The binder covers a largely helical, methionine-rich surface of a DUF305 domain-containing protein from Betaproteobacteria. Much of this surface is hydrophobic, interrupted by a histidine, glutamines and a few charged side chains.

Target sequence: MAPMHKGTAGPHDMKASMMMGMDGMQKMPMSGDTDKDFAMMMKLHHQQALNMAELELANGKSAEMKAMARQIIAAQKKEIAQFDKWLAKQK

The starting design, a helical minibinder of 84 residues: SSFSIFVLRVQREATERILASGSPSEEAARRFIYDVIDEQPDLRKLFRAAAAETGEDPETILEMVLMSLSMVLAWLRRQARAAS

Structure prediction before any mutation:
């Protein structure tokens, strides 16, 4: 039995990231304000996508796929910032 | 990997459609996923590449995309229960 590398761990790593995201969602306190709760949920959803794209940068071998991951990361960060800006105004 | 990029691209577009529909249904989410892939030849190519790279069935890969949408669907389910 040779417990050597059998291939990419990509699906395994991304599945684990998705499961951690769901745990975060279950623990998220809900304010009862639909708009605030939506913004908070969307931040978490975008953070999950950001984490998955960062796994591609860290573990990926294709320059083309890494370039696409960088574009996705930039877009996700921008949208998270937009939600944060909106949420800050709701205090 | 093609798998990572495929999941990320499809889940982003499917999320937009799910939110526009307001539906918490997994069946509807699956249809949105299929529609996104069918409408974009580059996503179909990426899907085939992801399957070849991972050795996973196509349906397993699509279930991973669906899993990535779980937070959005869960939130919509909570909204539906609060409204009933």
């Amino acid at each position: 039995m040779a417990p050597m590398h059998k291939g990419t761990a990509g699906p395994h790593d991304m599945k684990a990231s998705m499961m951690m995201g769901m745990d975060g969602m279950q623990k998220m306190p809900m304010s009862g304000d639909t708009d605030k709760d939506f913004a908070m949920m969307m931040k978490l959803h975008h953070q999950q996508a950001l984490n998955m794209a960062e796994l591609e940068l860290a573990n990926g071998k294709s320059a083309e796929m890494k370039a696409m991951a960088r574009q996705i990361i930039a877009a996700q960060k921008k949208e998270i910032a937009q939600f944060d800006k909106w949420l800050a105004k709701q205090k | 990997s093609s798998f990572s990029i495929f999941v990320l691209r499809v889940q982003r577009e499917a999320t937009e459609r799910i939110l526009a529909s307001g539906s918490p249904s997994e069946e509807a989410a699956r249809r949105f996923i299929y529609d996104v892939i069918d409408e974009q030849p580059d996503l179909r190519k990426l899907f085939r590449a992801a399957a070849a790279e991972t050795g996973e069935d196509p349906e397993t890969i699509l279930e991973m995309v669906l899993m990535s949408l779980s937070m959005v669907l869960a939130w919509l389910r909570r909204q539906a229960r609060a409204a009933s």

All structures and binding outcomes here come from computational prediction, not from measurement. Each mutant is made from the baseline, the best design so far, and compared with it. Edits are always to the binder.

## Mutant 1: S4I

In the binder's first helix, S4 rests against target E56 and hydrogen-bonds to it. Would the binder bind better or worse after S4I?

Prediction: Better. Isoleucine gives up the hydrogen bond but touches target A9, M14, L55 and E56. The wider nonpolar contact probably outweighs the lost bond. S4I joins the baseline.

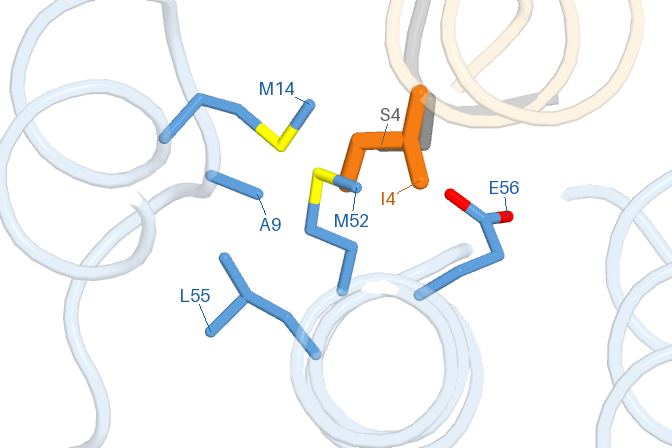
S4I beside target A9, M14, L55 and E56, with the old side chain gray, the new one orange and target residues blue. The close-ups each come from a single predicted structure, whose polar contacts are dashed; the text follows the consensus of the predictions, so the two can differ.

## Mutant 2: L8I, E56L, W75L

Binder L8 sits among target A49, M52, A53 and I72. The binder's own E56, in a loop, touches target P11, and W75 in helix 4 meets target M25, F38 and M41. Does the L8I, E56L, W75L mutant bind less or more avidly than the baseline?

Prediction: Far less avidly. L56 keeps target P11, but I8 loses A49 and L75 retains only M41. Thinner packing at both hydrophobic patches may be responsible, though the edits cannot be separated.

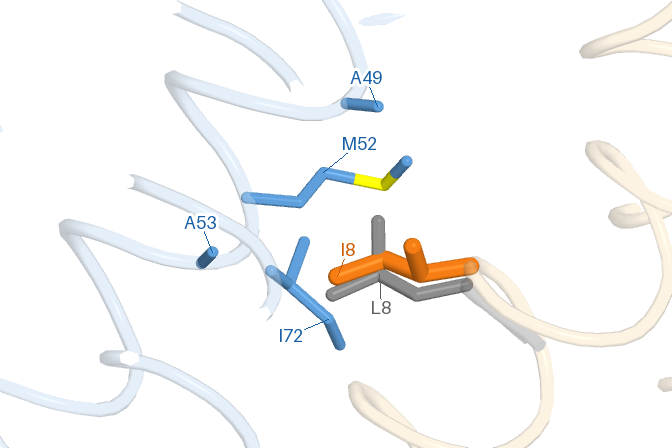
L8I with target A49, M52, A53 and I72.

## Mutant 3: V7K

V7, in binder helix 1, lies against target M14. How does V7K change binding?

Prediction: It erodes binding severely. No reliable bound arrangement emerges, so the new contacts are unknown. A long, charged lysine presumably suits this methionine less well than a compact, nonpolar valine.

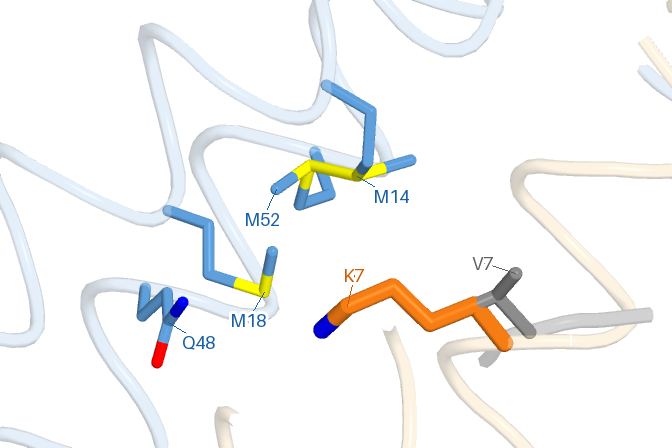
V7K with target M14, M18, Q48 and M52.

## Mutant 4: L8H

Binder L8 occupies the patch formed by target A49, M52, A53 and I72. Is the L8H mutant a poorer binder than the baseline?

Prediction: Yes, a much poorer one. Histidine keeps target I72 and reaches Q76 but leaves the rest of the patch, while binder L19 loses target M42. A flat, polar ring seems unable to fill the space as leucine does.

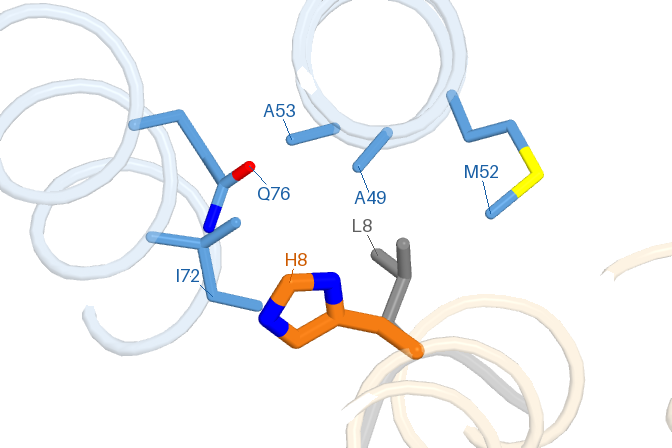
L8H with target A49, M52, A53, I72 and Q76.

## Mutant 5: Q11K, M67E, S68R

Binder Q11 hydrogen-bonds to target H45. In helix 4, M67 touches target K15 and M18, while S68 touches M18 and bonds through its backbone to Q48. Following Q11K, M67E and S68R, how does the binder compare with the baseline?

Prediction: It binds comparably. K11 hydrogen-bonds to target Q48 and the H45 backbone, and R68 lies along target M18, Q48 and M52. However, E67 loses target K15, and binder F3 and I4 shed contacts. Gains and losses may cancel, and the edits are not kept.

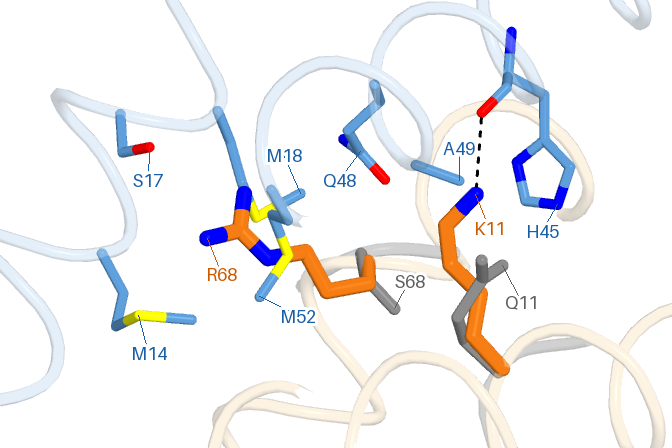
S68R and Q11K with target M18, H45, Q48 and M52.

## Mutant 6: Q11D, W75F

Binder Q11 bonds to target H45, and W75 covers target M25, F38 and M41. Would binding be better or worse after Q11D and W75F?

Prediction: Better. D11 keeps the hydrogen bond and now also presses against H45, as does binder T15. F75 holds the tryptophan's partners and adds target M28, M30 and D37, although a few contacts vanish elsewhere. The smaller ring may settle more snugly among the methionines, but neither edit can be credited alone. Both enter the baseline.

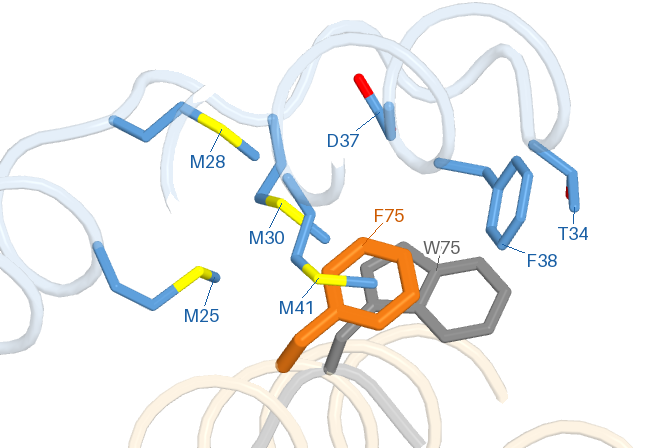
W75F with target M25, M28, M30, D37, F38 and M41.

## Mutant 7: S2A, F3R, S68A

Binder S2 grazes target M65, F3 touches target P11 and M14, and S68 meets target M18 and Q48. With S2A, F3R and S68A, does the binder hold the target less or more avidly?

Prediction: More avidly. The contacts do not explain why: A2 and A68 keep those of the serines, R3 retains only M14, and binder M64 trades target M18 for M14. Alanine's preference for helices might contribute. All three edits are carried forward.

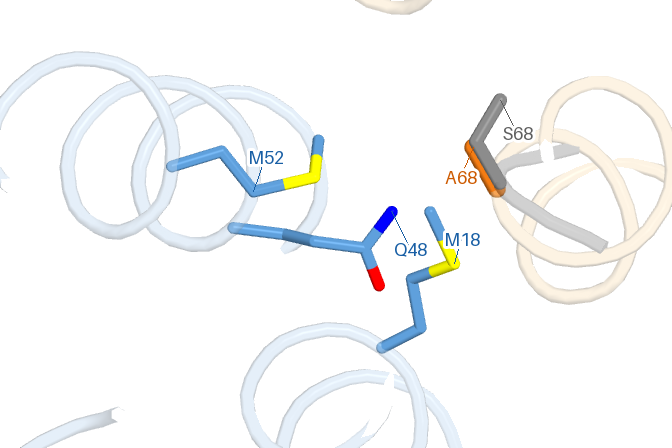
S68A with target M18, Q48 and M52.

## Mutant 8: V72S

V72, in binder helix 4, leans on target H45. What does V72S do to binding?

Prediction: It erodes binding. Serine only skims target M41 and H45, suggesting that the histidine ring benefits from nonpolar support as well as hydrogen bonds.

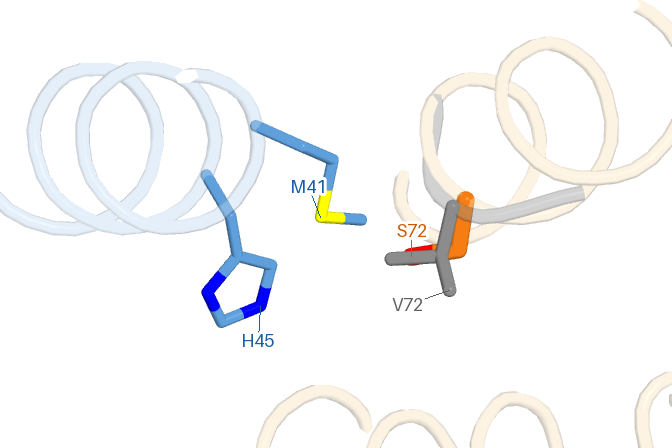
V72S with target M41 and H45.

## Mutant 9: S1A, V7A

Binder S1 makes a backbone hydrogen bond to target E56, and V7 contacts target M14. Do S1A and V7A make a poorer binder?

Prediction: Yes, far poorer, and its placement on the target is uncertain. Alanine can still make a backbone bond, so lost bulk at position 7 is the likelier cause, though that edit is not tested alone.

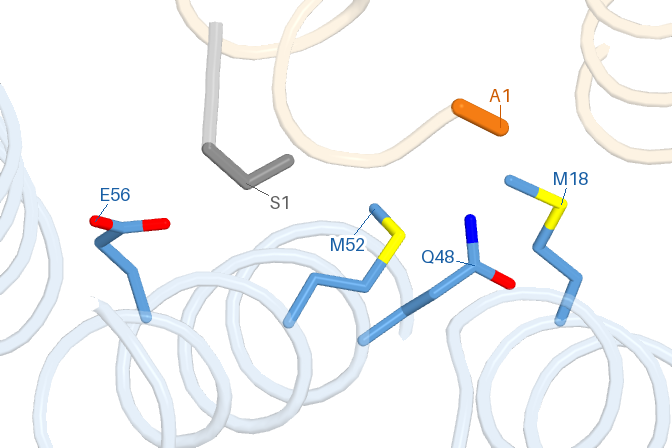
S1A, overlaid on the baseline's pose, with target M18, Q48, M52 and E56.

## Mutant 10: M67Y, V72N

Binder M67 lies across target K15 and M18, and V72 supports target H45. Following M67Y and V72N, how does binding compare with the baseline?

Prediction: It is much worse, with no trustworthy complex to inspect. A penalty for polar asparagine would agree with V72S, but the bulky tyrosine could also contribute.

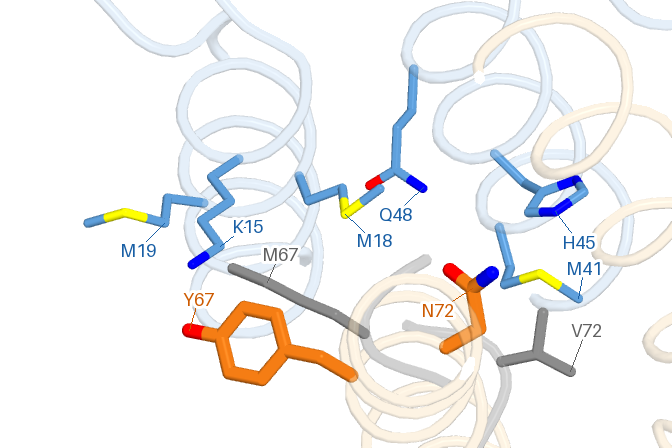
V72N and M67Y, overlaid on the baseline's pose, with target K15, M18, M41 and H45.

## Mutant 11: M67L, M71P

Binder M67 contacts target K15 and M18. One turn along, M71 nestles among target G21, M25, L44, H45 and Q48. Would the binder bind better or worse after M67L and M71P?

Prediction: Worse. L67 keeps only M18, and P71 merely brushes target M22, M25, M41 and Q48. Proline lacks methionine's reach and may distort helix 4, although the leucine could share the blame.

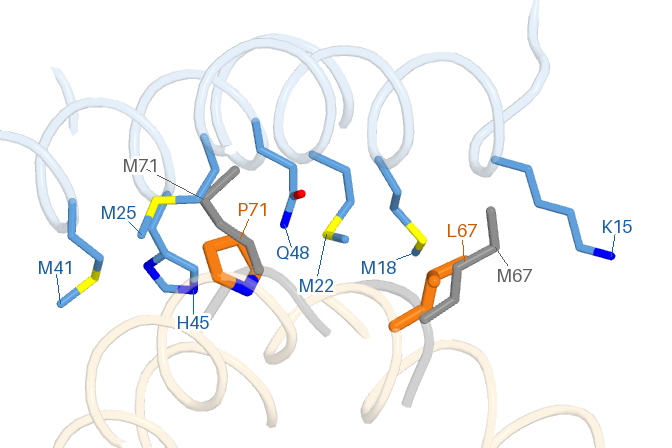
M71P and M67L with target K15, M18, M22, M25, M41 and Q48.

## Mutant 12: S70T

S70, in binder helix 4, makes only glancing contact with target M22. Does the S70T mutant bind less or more avidly than the baseline?

Prediction: About equally avidly. Threonine's contact with M22 is just as faint, so its extra methyl group apparently adds little. The baseline keeps serine.

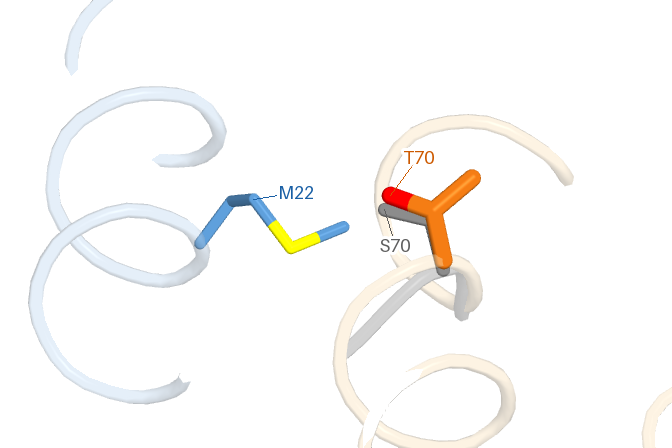
S70T with target M22.

## Mutant 13: S1N, I5L, Q79E

Binder S1 bonds through its backbone to target E56, I5 fits against target M65, M68 and A69, and Q79 lightly touches target M30 and T34. How do S1N, I5L and Q79E change binding?

Prediction: They erode it sharply, leaving the bound arrangement unresolved. The patch around position 5 may prefer isoleucine's branching, but there are no dependable contacts to single out any edit.

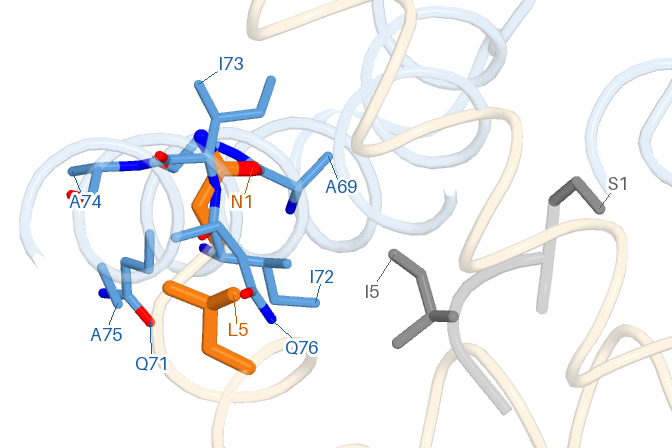
I5L and S1N, overlaid on the baseline's pose, with target A69, I72, I73 and Q76.

## Mutant 14: V7W, A68L, M71W

Binder V7 touches target M14, A68 meets target M18 and Q48, and M71 contacts target G21, M25, L44, H45 and Q48. Is the V7W, A68L, M71W mutant a poorer binder than the baseline?

Prediction: Yes, by a wide margin. W7 leaves target M14 for M52, which L68 also reaches, and W71 adds target M22. Meanwhile, binder T15 loses its hydrogen bond and packing with target H45, and binder L19 loses target M41. The combined bulk may lever part of helix 1 away.

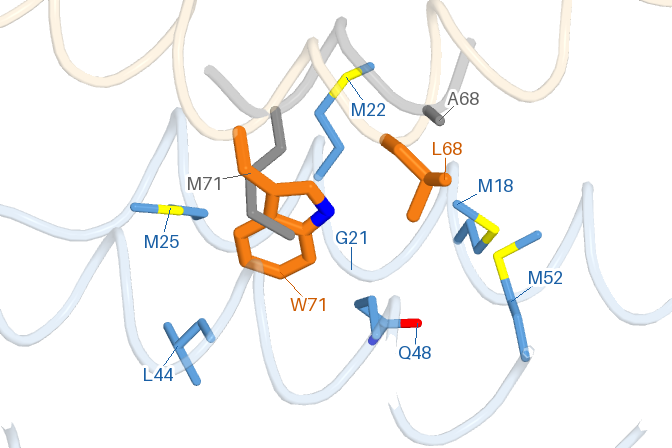
M71W and A68L with target M18, G21, M22, M25, L44, Q48 and M52.

## Mutant 15: L8V, A68S

Binder L8 reaches target A49, M52, A53 and I72, while A68 sits by target M18 and Q48. Following L8V and A68S, how does the binder compare with the baseline?

Prediction: It binds far worse and cannot be placed with confidence. Earlier baselines accommodate serine at 68, so suspicion falls mainly on valine, which may be too short for leucine's patch.

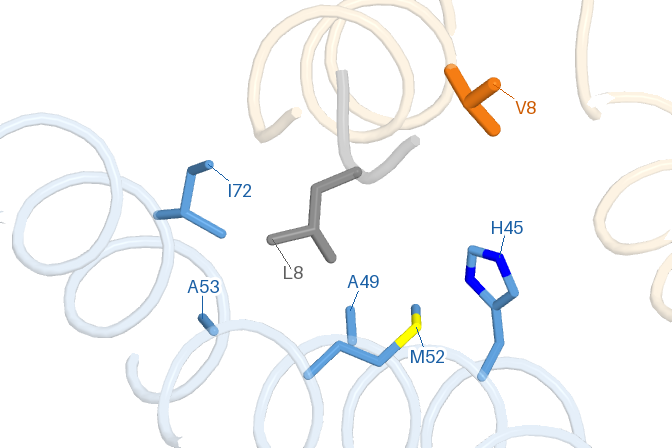
L8V, overlaid on the baseline's pose, with target A49, M52, A53 and I72.

## Mutant 16: I4V, F75W, R78S

Binder I4 touches target M14, L55 and E56, and F75 fills the patch around target M25, F38 and M41. Binder R78 rests on target M30 and hydrogen-bonds to the backbone of M25, Q26 and M28. Would binding be better or worse after I4V, F75W and R78S?

Prediction: Far worse, with no dependable pose. Serine is probably too short for arginine's bonds, valine offers less surface, and tryptophan undoes part of mutant 6. Their separate costs are unknown.

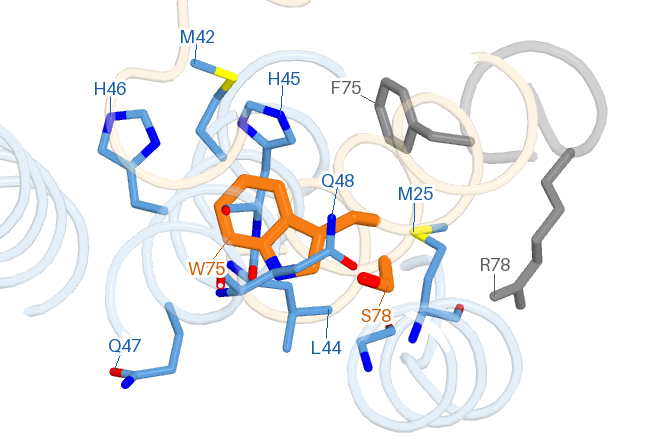
F75W and R78S, overlaid on the baseline's pose, with target G21, M25, M42, L44 and H45.

## The overall best design

Mutant 7 ranks highest and is predicted to bind far better than the start. It carries S2A, F3R, S4I, Q11D, S68A and W75F, and its interface is modelled with confidence.

Final sequence: SARIIFVLRVDREATERILASGSPSEEAARRFIYDVIDEQPDLRKLFRAAAAETGEDPETILEMVLMALSMVLAFLRRQARAAS

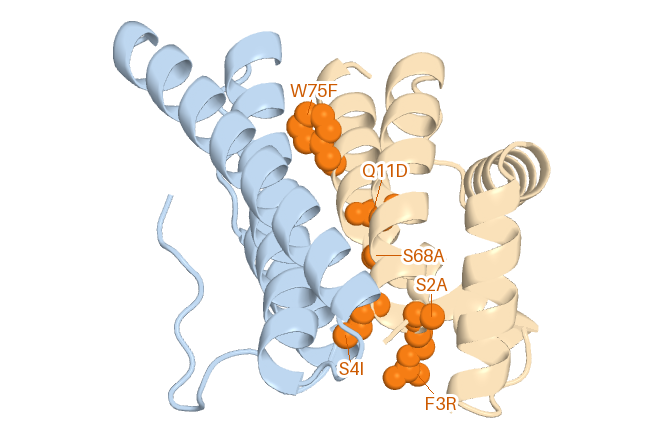
The final complex, with the target pale blue, the binder pale orange and side chains that differ from the start as orange spheres.

## What this target wants

The predictions favor closely fitted hydrophobic side chains along binder helices 1 and 4. In helix 1, these are isoleucine at 4, valine at 7 against target M14, and leucine at 8 among target A49, M52, A53 and I72. Isoleucine at 5 is less firmly supported. Binder D11 and T15 supply hydrogen bonds to target H45, and binder R12 forms a salt bridge with target E79.

In helix 4, the predictions favor nonpolar valine at 72 against target H45. Combined edits also point to methionine at 71, phenylalanine at 75 among the target's methionines, and arginine at 78 reaching its backbone. Position 70 accepts serine or threonine.

They disfavor charged or polar replacements at 7, 8 and 72 and, more tentatively, proline at 71 or enlarging 7, 68 and 71 together. Hydrophobicity alone seems insufficient: every mutant that replaces binder L8, even with isoleucine or valine alongside other edits, is predicted to bind far worse.